# Binder design against an XRE-family HTH regulator: a review of the edits

The target is a DNA-binding transcriptional regulator, an XRE-family HTH domain protein from Rhizobiaceae, and the binder is a 94-residue minibinder.

Target sequence: MGAFDKTVIDGKAFVLVPEDEFEDMIDTIEANRIMARINAGEETWPAELVYELFETDSRIRTFRKYRGFSVSDLAAAAGISEQELSDIESNRKTVSVDVLKRIATALKLDIDDLVMERDAHQ

Starting binder sequence: MRLSDEEALEVKKRIVSAVGDRLKEVREEEGFKSVEEGVRIRLDDEVIEKVKVFRVNGRLFASLTTRSRKRYVIPVEDEEVLAYFLYRFLRSLR

A model of the two together, with the target as the first chain:
């Protein structure tokens, strides 16, 4: 692998890199960053869960079931009644930001993981 | 960028298909080559125009390049890994 050509523009030095070699460098950097995230413990989810998340009308309910919480257990962890959580999961009640934050914390998720597109403009 | 859940699922299917076809080519050619294909996958105001599958440190990845020249790299070792990282990517566009 040869050295790259250099040039100077307005007193600043630049290195000329063939486009395909530059793209390979960027791809390698990003691939290593992704592996670092995985090695640092980023949770991944099974494909079955991912496919359900694309189609579900309640990501809260989907993740609750995936994490193994009953309605009563998650409601208790979030500091709300079972009735309120059931209403939220069935879309009969809009979840407040404060409640959503507590639910996300209990499920060990980011708030963004639970936000439905219909609510994203809030 | 704003995608409905149905639009996101369709985009995911098209990306998975393009990546899968390239995975076959990479494995058949062996070793250190990458394989790429021009595509046209619309994402609201963006268009993915290239899918490239390549190997780094013995692991497989796909690179998605848009018309605006943004690049997104996702791991594609198996369907579950691909599905997860593709889901996270599509969510990040919202």
């Amino acid at each position: 692998m040869g050295a790259f050509d250099k040039t100077v523009i307005d007193g600043k030095a630049f290195v000329l890199v063939p486009e395909d070699e530059f793209e390979d460098m960027i791809d390698t950097i990003e691939a290593n960053r992704i592996m670092a995230r995985i090695n640092a413990g980023e949770e991944t989810w099974p494909a079955e869960l991912v496919y359900e998340l694309f189609e579900t009308d309640s990501r809260i309910r989907t993740f609750r079931k995936y994490r193994g919480f009953s309605v009563s257990d998650l409601a208790a962890a979030a500091g709300i009644s079972e009735q309120e959580l059931s209403d939220i999961e069935s879309n009969r009640k809009t979840v407040s930001v404060d409640v959503l934050k507590r639910i996300a914390t209990a499920l060990k998720l980011d708030i963004d993981d639970l936000v439905m597109e219909r609510d994203a403009h809030q | 960028m704003r995608l409905s859940d149905e639009e996101a699922l369709e985009v995911k299917k098209r990306i998975v298909s393009a990546v899968g076809d390239r995975l076959k080519e990479v494995r058949e050619e062996e070793g250190f080559k990458s394989v790429e294909e021009g595509v046209r996958i619309r994402l609201d105001d963006e268009v993915i125009e290239k899918v490239k599958v390549f190997r780094v440190n013995g692991r497989l990845f796909a690179s998605l390049t848009t018309r605006s020249r943004k690049r997104y790299v996702i791991p594609v070792e198996d369907e579950e890994v691909l599905a997860y990282f593709l889901y996270r990517f599509l969510r990040s566009l919202r």

Every structure and every binding effect described here was computed, and none has been measured in a laboratory.

## 1. L9A and F85I

The starting design served as the first running best. In its first helix, binder L9 packed against target F54 and E55. In its second helix, binder F85 packed against target I34 and I38. This variant made two edits, L9->A and F85->I, both to smaller nonpolar side chains.

The pair is predicted to be strongly harmful, and the running best stayed as it was. The variant's placement on the target could not be modelled dependably, so its new contacts cannot be described. Lost nonpolar bulk is a plausible reason, but the blame cannot be divided between the two edits.

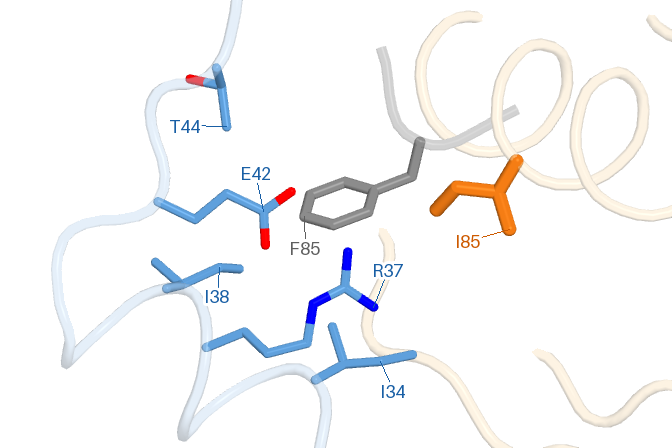
Close-up of F85->I, with the variant laid onto the earlier design's pose: old side chain gray, new one orange, and target residues I34, R37, I38, E42 and T44 blue. Here and below, any dashes link polar atoms that lie close in one sampled model; the text goes by what most predictions agree on, which may be fewer bonds.

## 2. V73I and R88H

Binder V73, on the fifth strand, packed against target E30, A31 and I34. Binder R88, on the second helix, lay against target W45 and formed a salt bridge with target D113. The edits were V73->I, which adds a little nonpolar bulk, and R88->H.

Predicted affinity decreased, and neither edit was kept. I73 held all the old contacts and also reached target D27. H88 still touched W45 but no longer paired with D113. Nearby, binder E79 gained contact with target A47, and binder E80 with target P46. The lost charge pairing probably mattered, since histidine is a weaker and less reliable positive charge than arginine, though the edits were not separated.

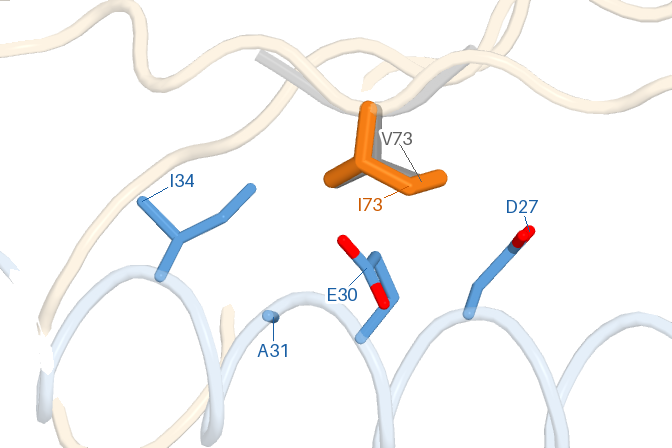
Close-up of V73->I beside target residues D27, E30, A31 and I34.

## 3. F85H and R91M

This variant returned to binder F85, which packed on target I34 and I38, and changed it to histidine. The second edit was R91->M. Binder R91, near the end of the second helix, formed a salt bridge with target E117 and hydrogen bonds to the backbone of target D112 and V115, although it also sat close to the like-charged target R59.

The two edits together are predicted to be harmless, neither raising nor lowering affinity clearly, so the running best did not change. That is surprising given the contacts. H85 kept no lasting hold on the target, and M91 made only marginal contact with target F54 and R59. Binder L9, V73 and Y84 each lost a contact as well. The contacts do not explain why so much could go at so little predicted cost.

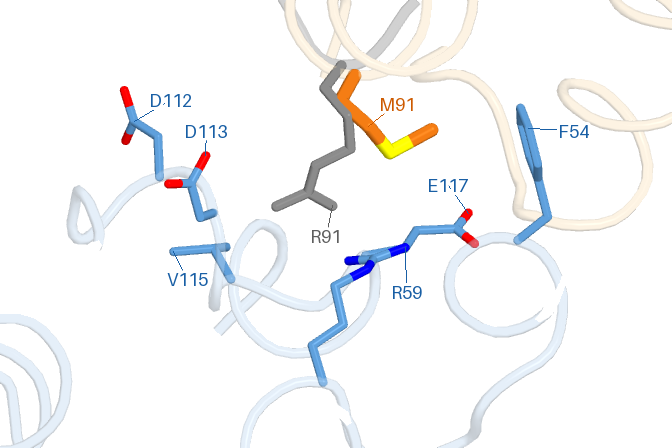
Close-up of R91->M with target residues F54, R59, D112, D113, V115 and E117.

## 4. S63W and P75A

Binder S63, on the fourth strand, hydrogen-bonded to target D27. Binder P75, on the fifth strand, packed against target I34. The edits were S63->W, a very large increase in size, and P75->A, a loss of nonpolar surface.

The predicted effect was strongly negative, and both edits were dropped. No reliable placement came out of the modelling, so there are no new contacts to compare. Tryptophan may simply be too bulky for a position occupied by serine, but P75->A could have contributed too.

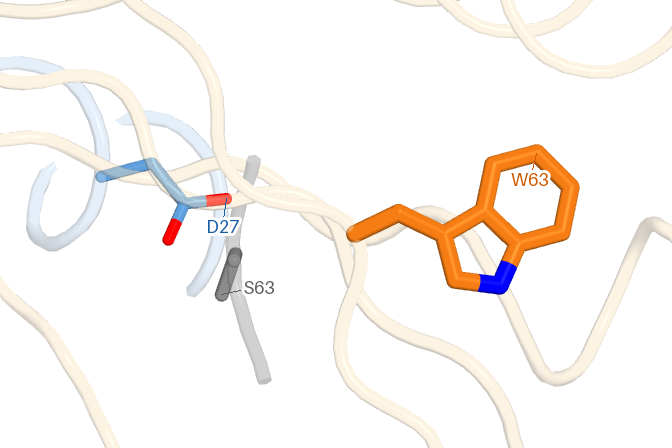
Close-up of S63->W, with the variant laid onto the earlier design's pose, beside target residue D27.

## 5. R14E and Y84H

Binder R14, on the first helix, had no lasting contact with the target. Binder Y84, on the second helix, packed against target T44 and W45 and hydrogen-bonded to target E42 and to the backbone of target E43. The edits were R14->E, which reverses a charge, and Y84->H.

This combination is predicted to be harmful, so the running best was retained. H84 preserved much of the old arrangement: it still packed on T44 and W45 and hydrogen-bonded to the backbone of E43 and W45, but it lost E42. E14 touched nothing steadily, and binder L9 lost its contact with target E55. These modest changes do not settle the cause. One possibility is that the added negative charge at position 14 suits this acid-rich target poorly.

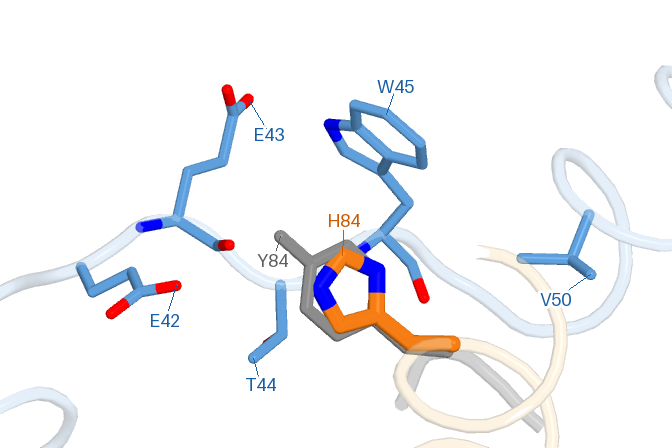
Close-up of Y84->H with target residues E42, E43, T44, W45 and V50.

## 6. R2F and S63Q

Binder R2, in the loop at the start of the chain, packed on target H121. Binder S63 still had its hydrogen bond to target D27. The edits were R2->F and S63->Q.

Predicted affinity was essentially unchanged, and the running best stayed in place. F2 had no lasting target contact. Q63 packed on D27 without the hydrogen bond, while binder V73 gained a contact with D27 and binder L9 lost E55. Glutamine is polar and far smaller than tryptophan, which may be why position 63 could accept it.

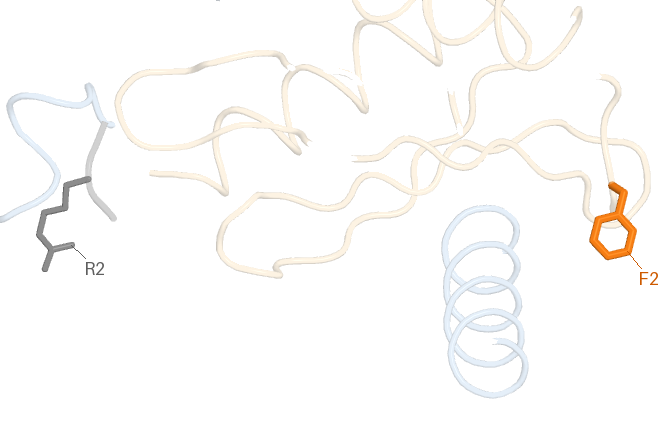
Close-up of R2->F, with the old binder laid onto the new pose; no target residue is close enough to be drawn.

## 7. E80D and V81R

Binder E80 and V81 are neighbors on the second helix. E80 packed on target A47, while V81 had no lasting contact. The edits were E80->D, which keeps the charge on a shorter side chain, and V81->R, which replaces a nonpolar side chain with a long, positively charged one.

This variant is predicted to be helpful, and both edits were carried forward in a new running best. D80 packed on target P46 and hydrogen-bonded to the backbone of A47. R81 packed on target I38, and binder E79 gained packing on A47 and Y51. The extra contacts at both positions are a likely reason, but nothing here shows which edit contributed more.

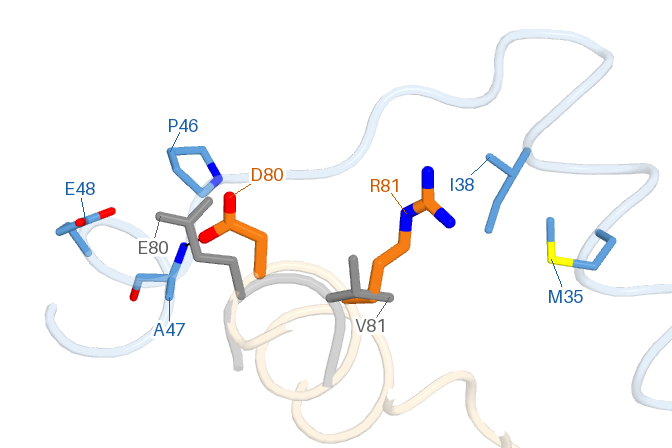
Close-up of E80->D and V81->R with target residues M35, I38, P46, A47 and E48.

## 8. L9F and R81H

Starting from the design with D80 and R81, this variant made the edits L9->F and R81->H. Binder L9 packed on target F54 and E55, and the recently introduced R81 packed on target I38.

The predicted effect was neutral, so L9 and R81 both remained in the running best. F9 packed on F54 but not E55. H81 made only slight contact with I38 and T44, and binder Y84 lost its hydrogen bond to target E42. Phenylalanine kept the nonpolar contact with F54, which may have helped affinity hold steady.

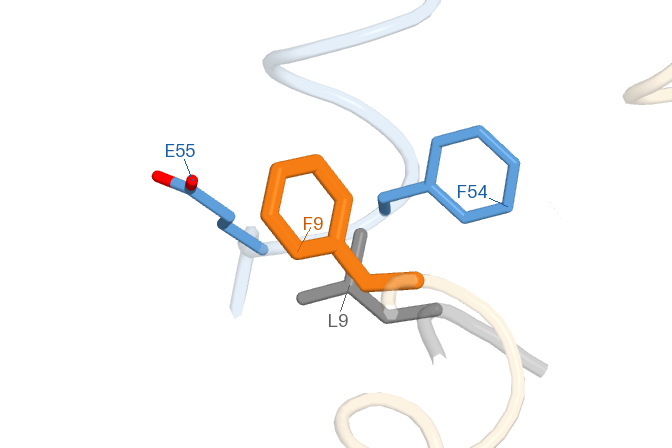
Close-up of L9->F beside target residues F54 and E55.

## 9. D5R and A83I

In the running best, binder D5, on the first helix, formed a salt bridge with target R59. Binder A83, on the second helix, packed on target A47, V50 and Y51. The edits were D5->R, a charge reversal, and A83->I, a larger nonpolar side chain.

Together they are predicted to be harmless, with no clear gain, and were not adopted. R5 gave up the salt bridge but packed on target Y51 and E55, with its own backbone hydrogen-bonding to E55. I83 kept its neighbors and added target F54. Elsewhere, binder L9 exchanged F54 for Y51, binder K12 lost F54, and binder Y84 lost E42, while binder K52 and F54 gained packing on target D27 and A31 respectively. The gains and losses may roughly cancel.

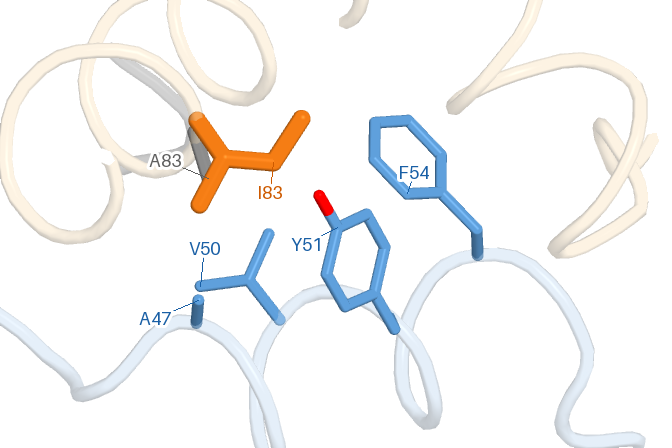
Close-up of A83->I with target residues A47, V50, Y51 and F54.

## 10. S63N and R71H

Binder S63 hydrogen-bonded to target D27. Binder R71, on the fifth strand, formed salt bridges with target E23 and D27 and packed on E23 and I26. The edits were S63->N and R71->H.

Predicted affinity neither rose nor fell appreciably, leaving the running best unchanged. N63 kept the hydrogen bond to D27 and packed on it too, in line with a preference for modest polar side chains here. H71 had no lasting target contact, and binder N57 gained a hydrogen bond to target N32. The contacts do not show why losing R71's salt bridges carried no clear predicted penalty.

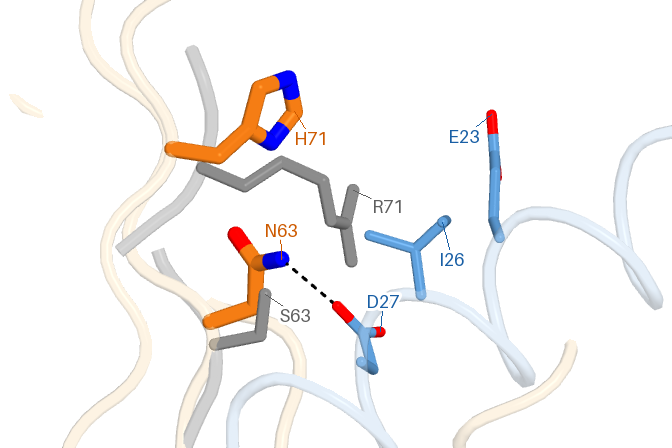
Close-up of R71->H and S63->N with target residues E23, I26 and D27.

## 11. L9F and K12L

Here L9->F was tried again, this time with K12->L in place of the change at position 81. Both sites are on the binder's first helix. L9 packed on target F54 and E55, and K12 packed on target Y51 and F54.

Predicted affinity increased, and both edits were carried forward in a new running best. F9 now packed on V50, Y51 and F54, while L12 made no steady contact. Binder E6 gained packing on F54 but came near the like-charged E55, and binder K13 gained a hydrogen bond to Y51. Against that, binder Y84 lost E42, Y87 lost its hydrogen bond to target R59, and L90 lost F54. The broader nonpolar contact of F9 is a reasonable explanation, but L9->F brought no clear gain in its earlier pairing, so the credit belongs to the combination.

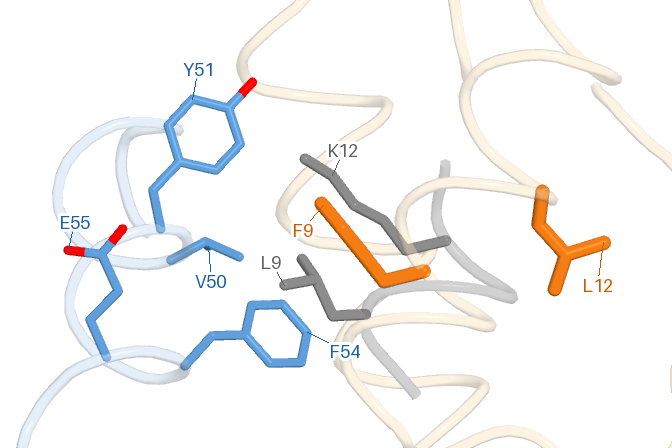
Close-up of L9->F and K12->L with target residues V50, Y51, F54 and E55.

## 12. A8I and A83V

From the design now carrying F9, L12, D80 and R81, the edits were A8->I and A83->V. Binder A8 had no lasting target contact. Binder A83 packed on target A47, V50 and Y51.

The pair is predicted to be harmless but not helpful, and the running best was kept. I8 packed on F54, and V83 held the same three neighbors as alanine. Binder D5 regained a salt bridge with target R59, L12 reached Y51, and R88 paired with D110. In exchange, binder E6 lost F54 and its closeness to E55, and F9 lost V50. This rearrangement may have offset the new contacts.

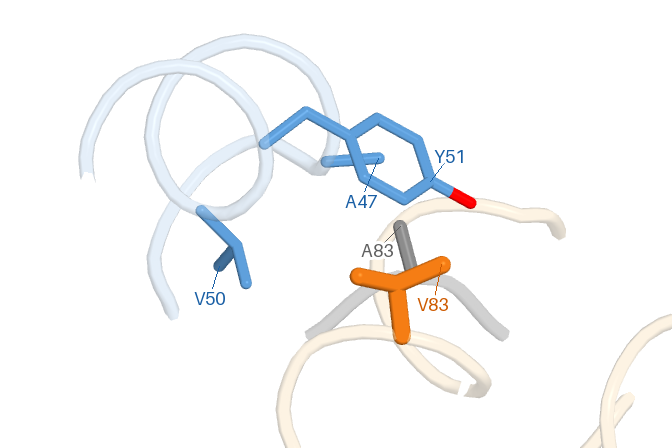
Close-up of A83->V with target residues A47, V50 and Y51.

## 13. A8I and N57G

A8->I appeared again, now with N57->G. Binder A8 was not in steady contact with the target, and binder N57, in a loop, only grazed target N32.

No meaningful change in affinity is predicted, so neither edit was adopted. I8 found no lasting contact this time, and G57 lost even the slight touch on N32. Since neither original residue had much of a hold on the target, there was probably little to lose.

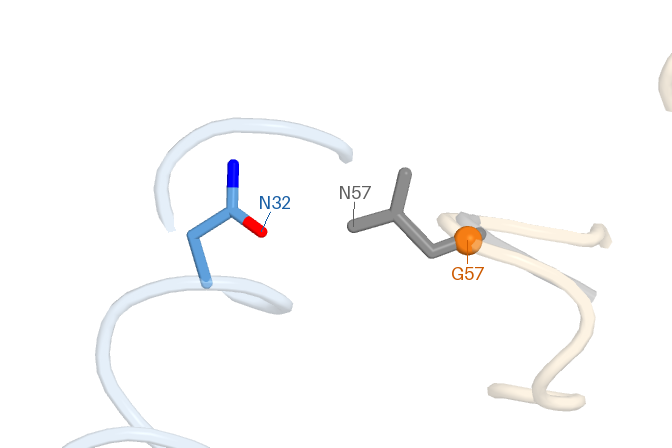
Close-up of N57->G beside target residue N32.

## 14. R81H and R91M

Binder R81 packed on target I38. Binder R91 formed a salt bridge with target E117 and hydrogen bonds to the backbone of D112 and V115, close to the like-charged target R59. The edits were R81->H and R91->M.

The predicted effect was again neutral, and both arginines stayed in the running best. H81 still packed on I38. M91 had no lasting contact, while binder Y87 gained a hydrogen bond to target R59. Relief from the nearby like charge may have offset some of what R91 lost, but the contacts do not prove it.

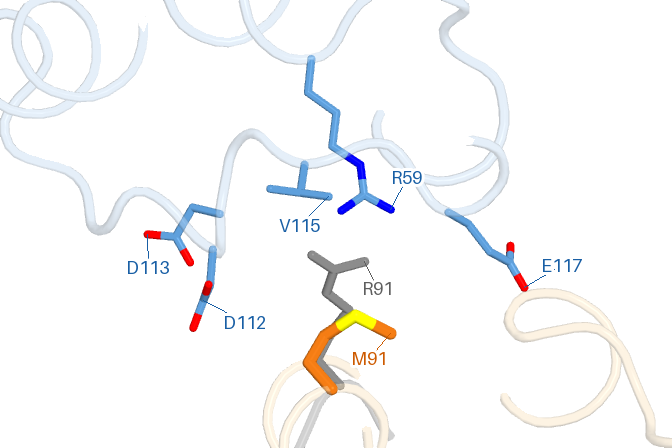
Close-up of R91->M with target residues R59, D112, D113, V115 and E117.

## 15. A8I and R81H

This variant combined two edits already seen in other pairings, A8->I and R81->H. Binder A8 had no lasting contact, and binder R81 packed on target I38.

Predicted affinity held level, and the running best was not replaced. I8 remained without a steady contact. H81 packed on both I38 and T44, while binder E79 lost its packing on Y51. Histidine's ring can still pack against nonpolar surface, which may explain why position 81 accepts it.

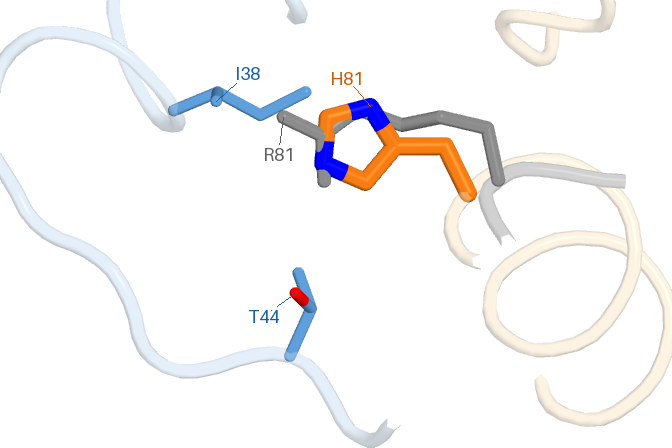
Close-up of R81->H with target residues I38 and T44.

## 16. F9R and K50R

Binder F9 packed on target V50, Y51 and F54. Binder K50, on the third strand, formed a salt bridge with target E23. The edits were F9->R, from aromatic to charged, and K50->R, which preserves the positive charge.

The combination is predicted to be harmful, so F9 and K50 were retained. R9 made no lasting contact, whereas R50 kept the salt bridge with E23. Binder E6 lost F54, and binder D21 came near the like-charged E55, although binder Y87 and L90 regained contacts with target R59 and F54. Losing nonpolar packing at position 9 is the likelier reason, though the edits were not tested apart.

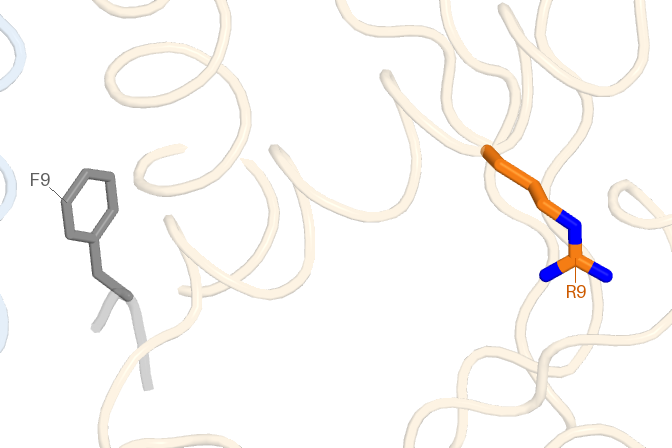
Close-up of F9->R, with the old binder laid onto the new pose; no target residue is close enough to be drawn.

## 17. F9W and Y87M

Binder F9 still packed on target V50, Y51 and F54. Binder Y87, on the second helix, packed on target W45, V50, L53 and F54. The edits were F9->W, a larger aromatic, and Y87->M, which swaps an aromatic ring for a flexible nonpolar chain.

Predicted affinity decreased, and neither edit was kept. W9 had no lasting contact, and M87 kept W45, V50 and F54 but lost L53. Tryptophan may be too large to settle where phenylalanine fits, but the change at position 87 may share the blame.

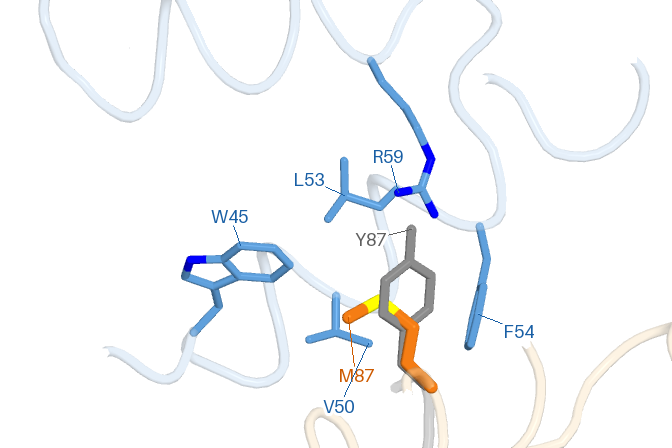
Close-up of Y87->M with target residues W45, V50, L53, F54 and R59.

## The final design

The best design overall is the running best formed by L9->F and K12->L on top of E80->D and V81->R. It is predicted to bind much better than the starting design, and its interface was modelled with confidence.

Final binder sequence: MRLSDEEAFEVLKRIVSAVGDRLKEVREEEGFKSVEEGVRIRLDDEVIEKVKVFRVNGRLFASLTTRSRKRYVIPVEDEDRLAYFLYRFLRSLR

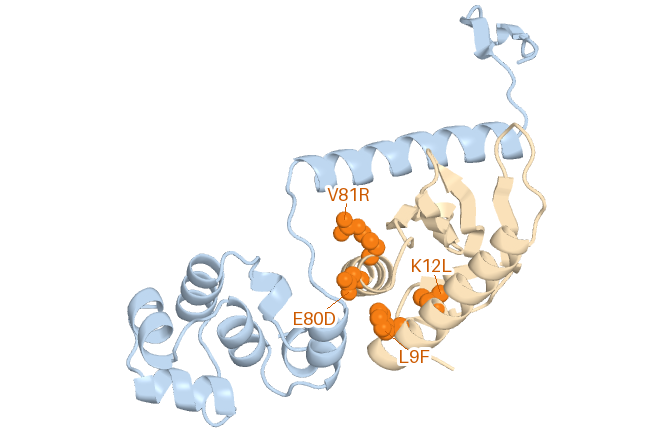
The whole final complex, with the target pale blue, the binder pale orange, and the side chains that differ from the start shown as orange spheres.

## What this target wants from a binder

The predictions favor a nonpolar side chain of middling size at binder position 9, facing target V50, Y51 and F54. Phenylalanine did best there, alongside K12->L. Alanine, arginine and tryptophan all appeared in variants with lower predicted affinity, though each had a partner edit.

On the second helix, the predictions favor aspartate at 80 and arginine at 81 as a pair, near target P46, A47 and I38. Histidine at 81 was tolerated. Position 83 accepted alanine, valine or isoleucine against A47, V50 and Y51, so extra bulk there brought no clear benefit. Tyrosine at 84 and 87 is the safer choice around W45, since the variants that replaced either one were predicted to be worse.

Positive side chains suit the target's acidic residues: K50 faces E23, K52 faces D24 and D27, and R88 faces D113. Not every such contact seems essential, because variants that lost R71 or R91 held level. Position 63, beside D27, is best kept small to moderate and polar, avoiding tryptophan. P75, against I34, is worth keeping, though its one replacement came with that tryptophan. F85 remains unsettled: histidine was tolerated in one pairing, while isoleucine was part of a strongly harmful one.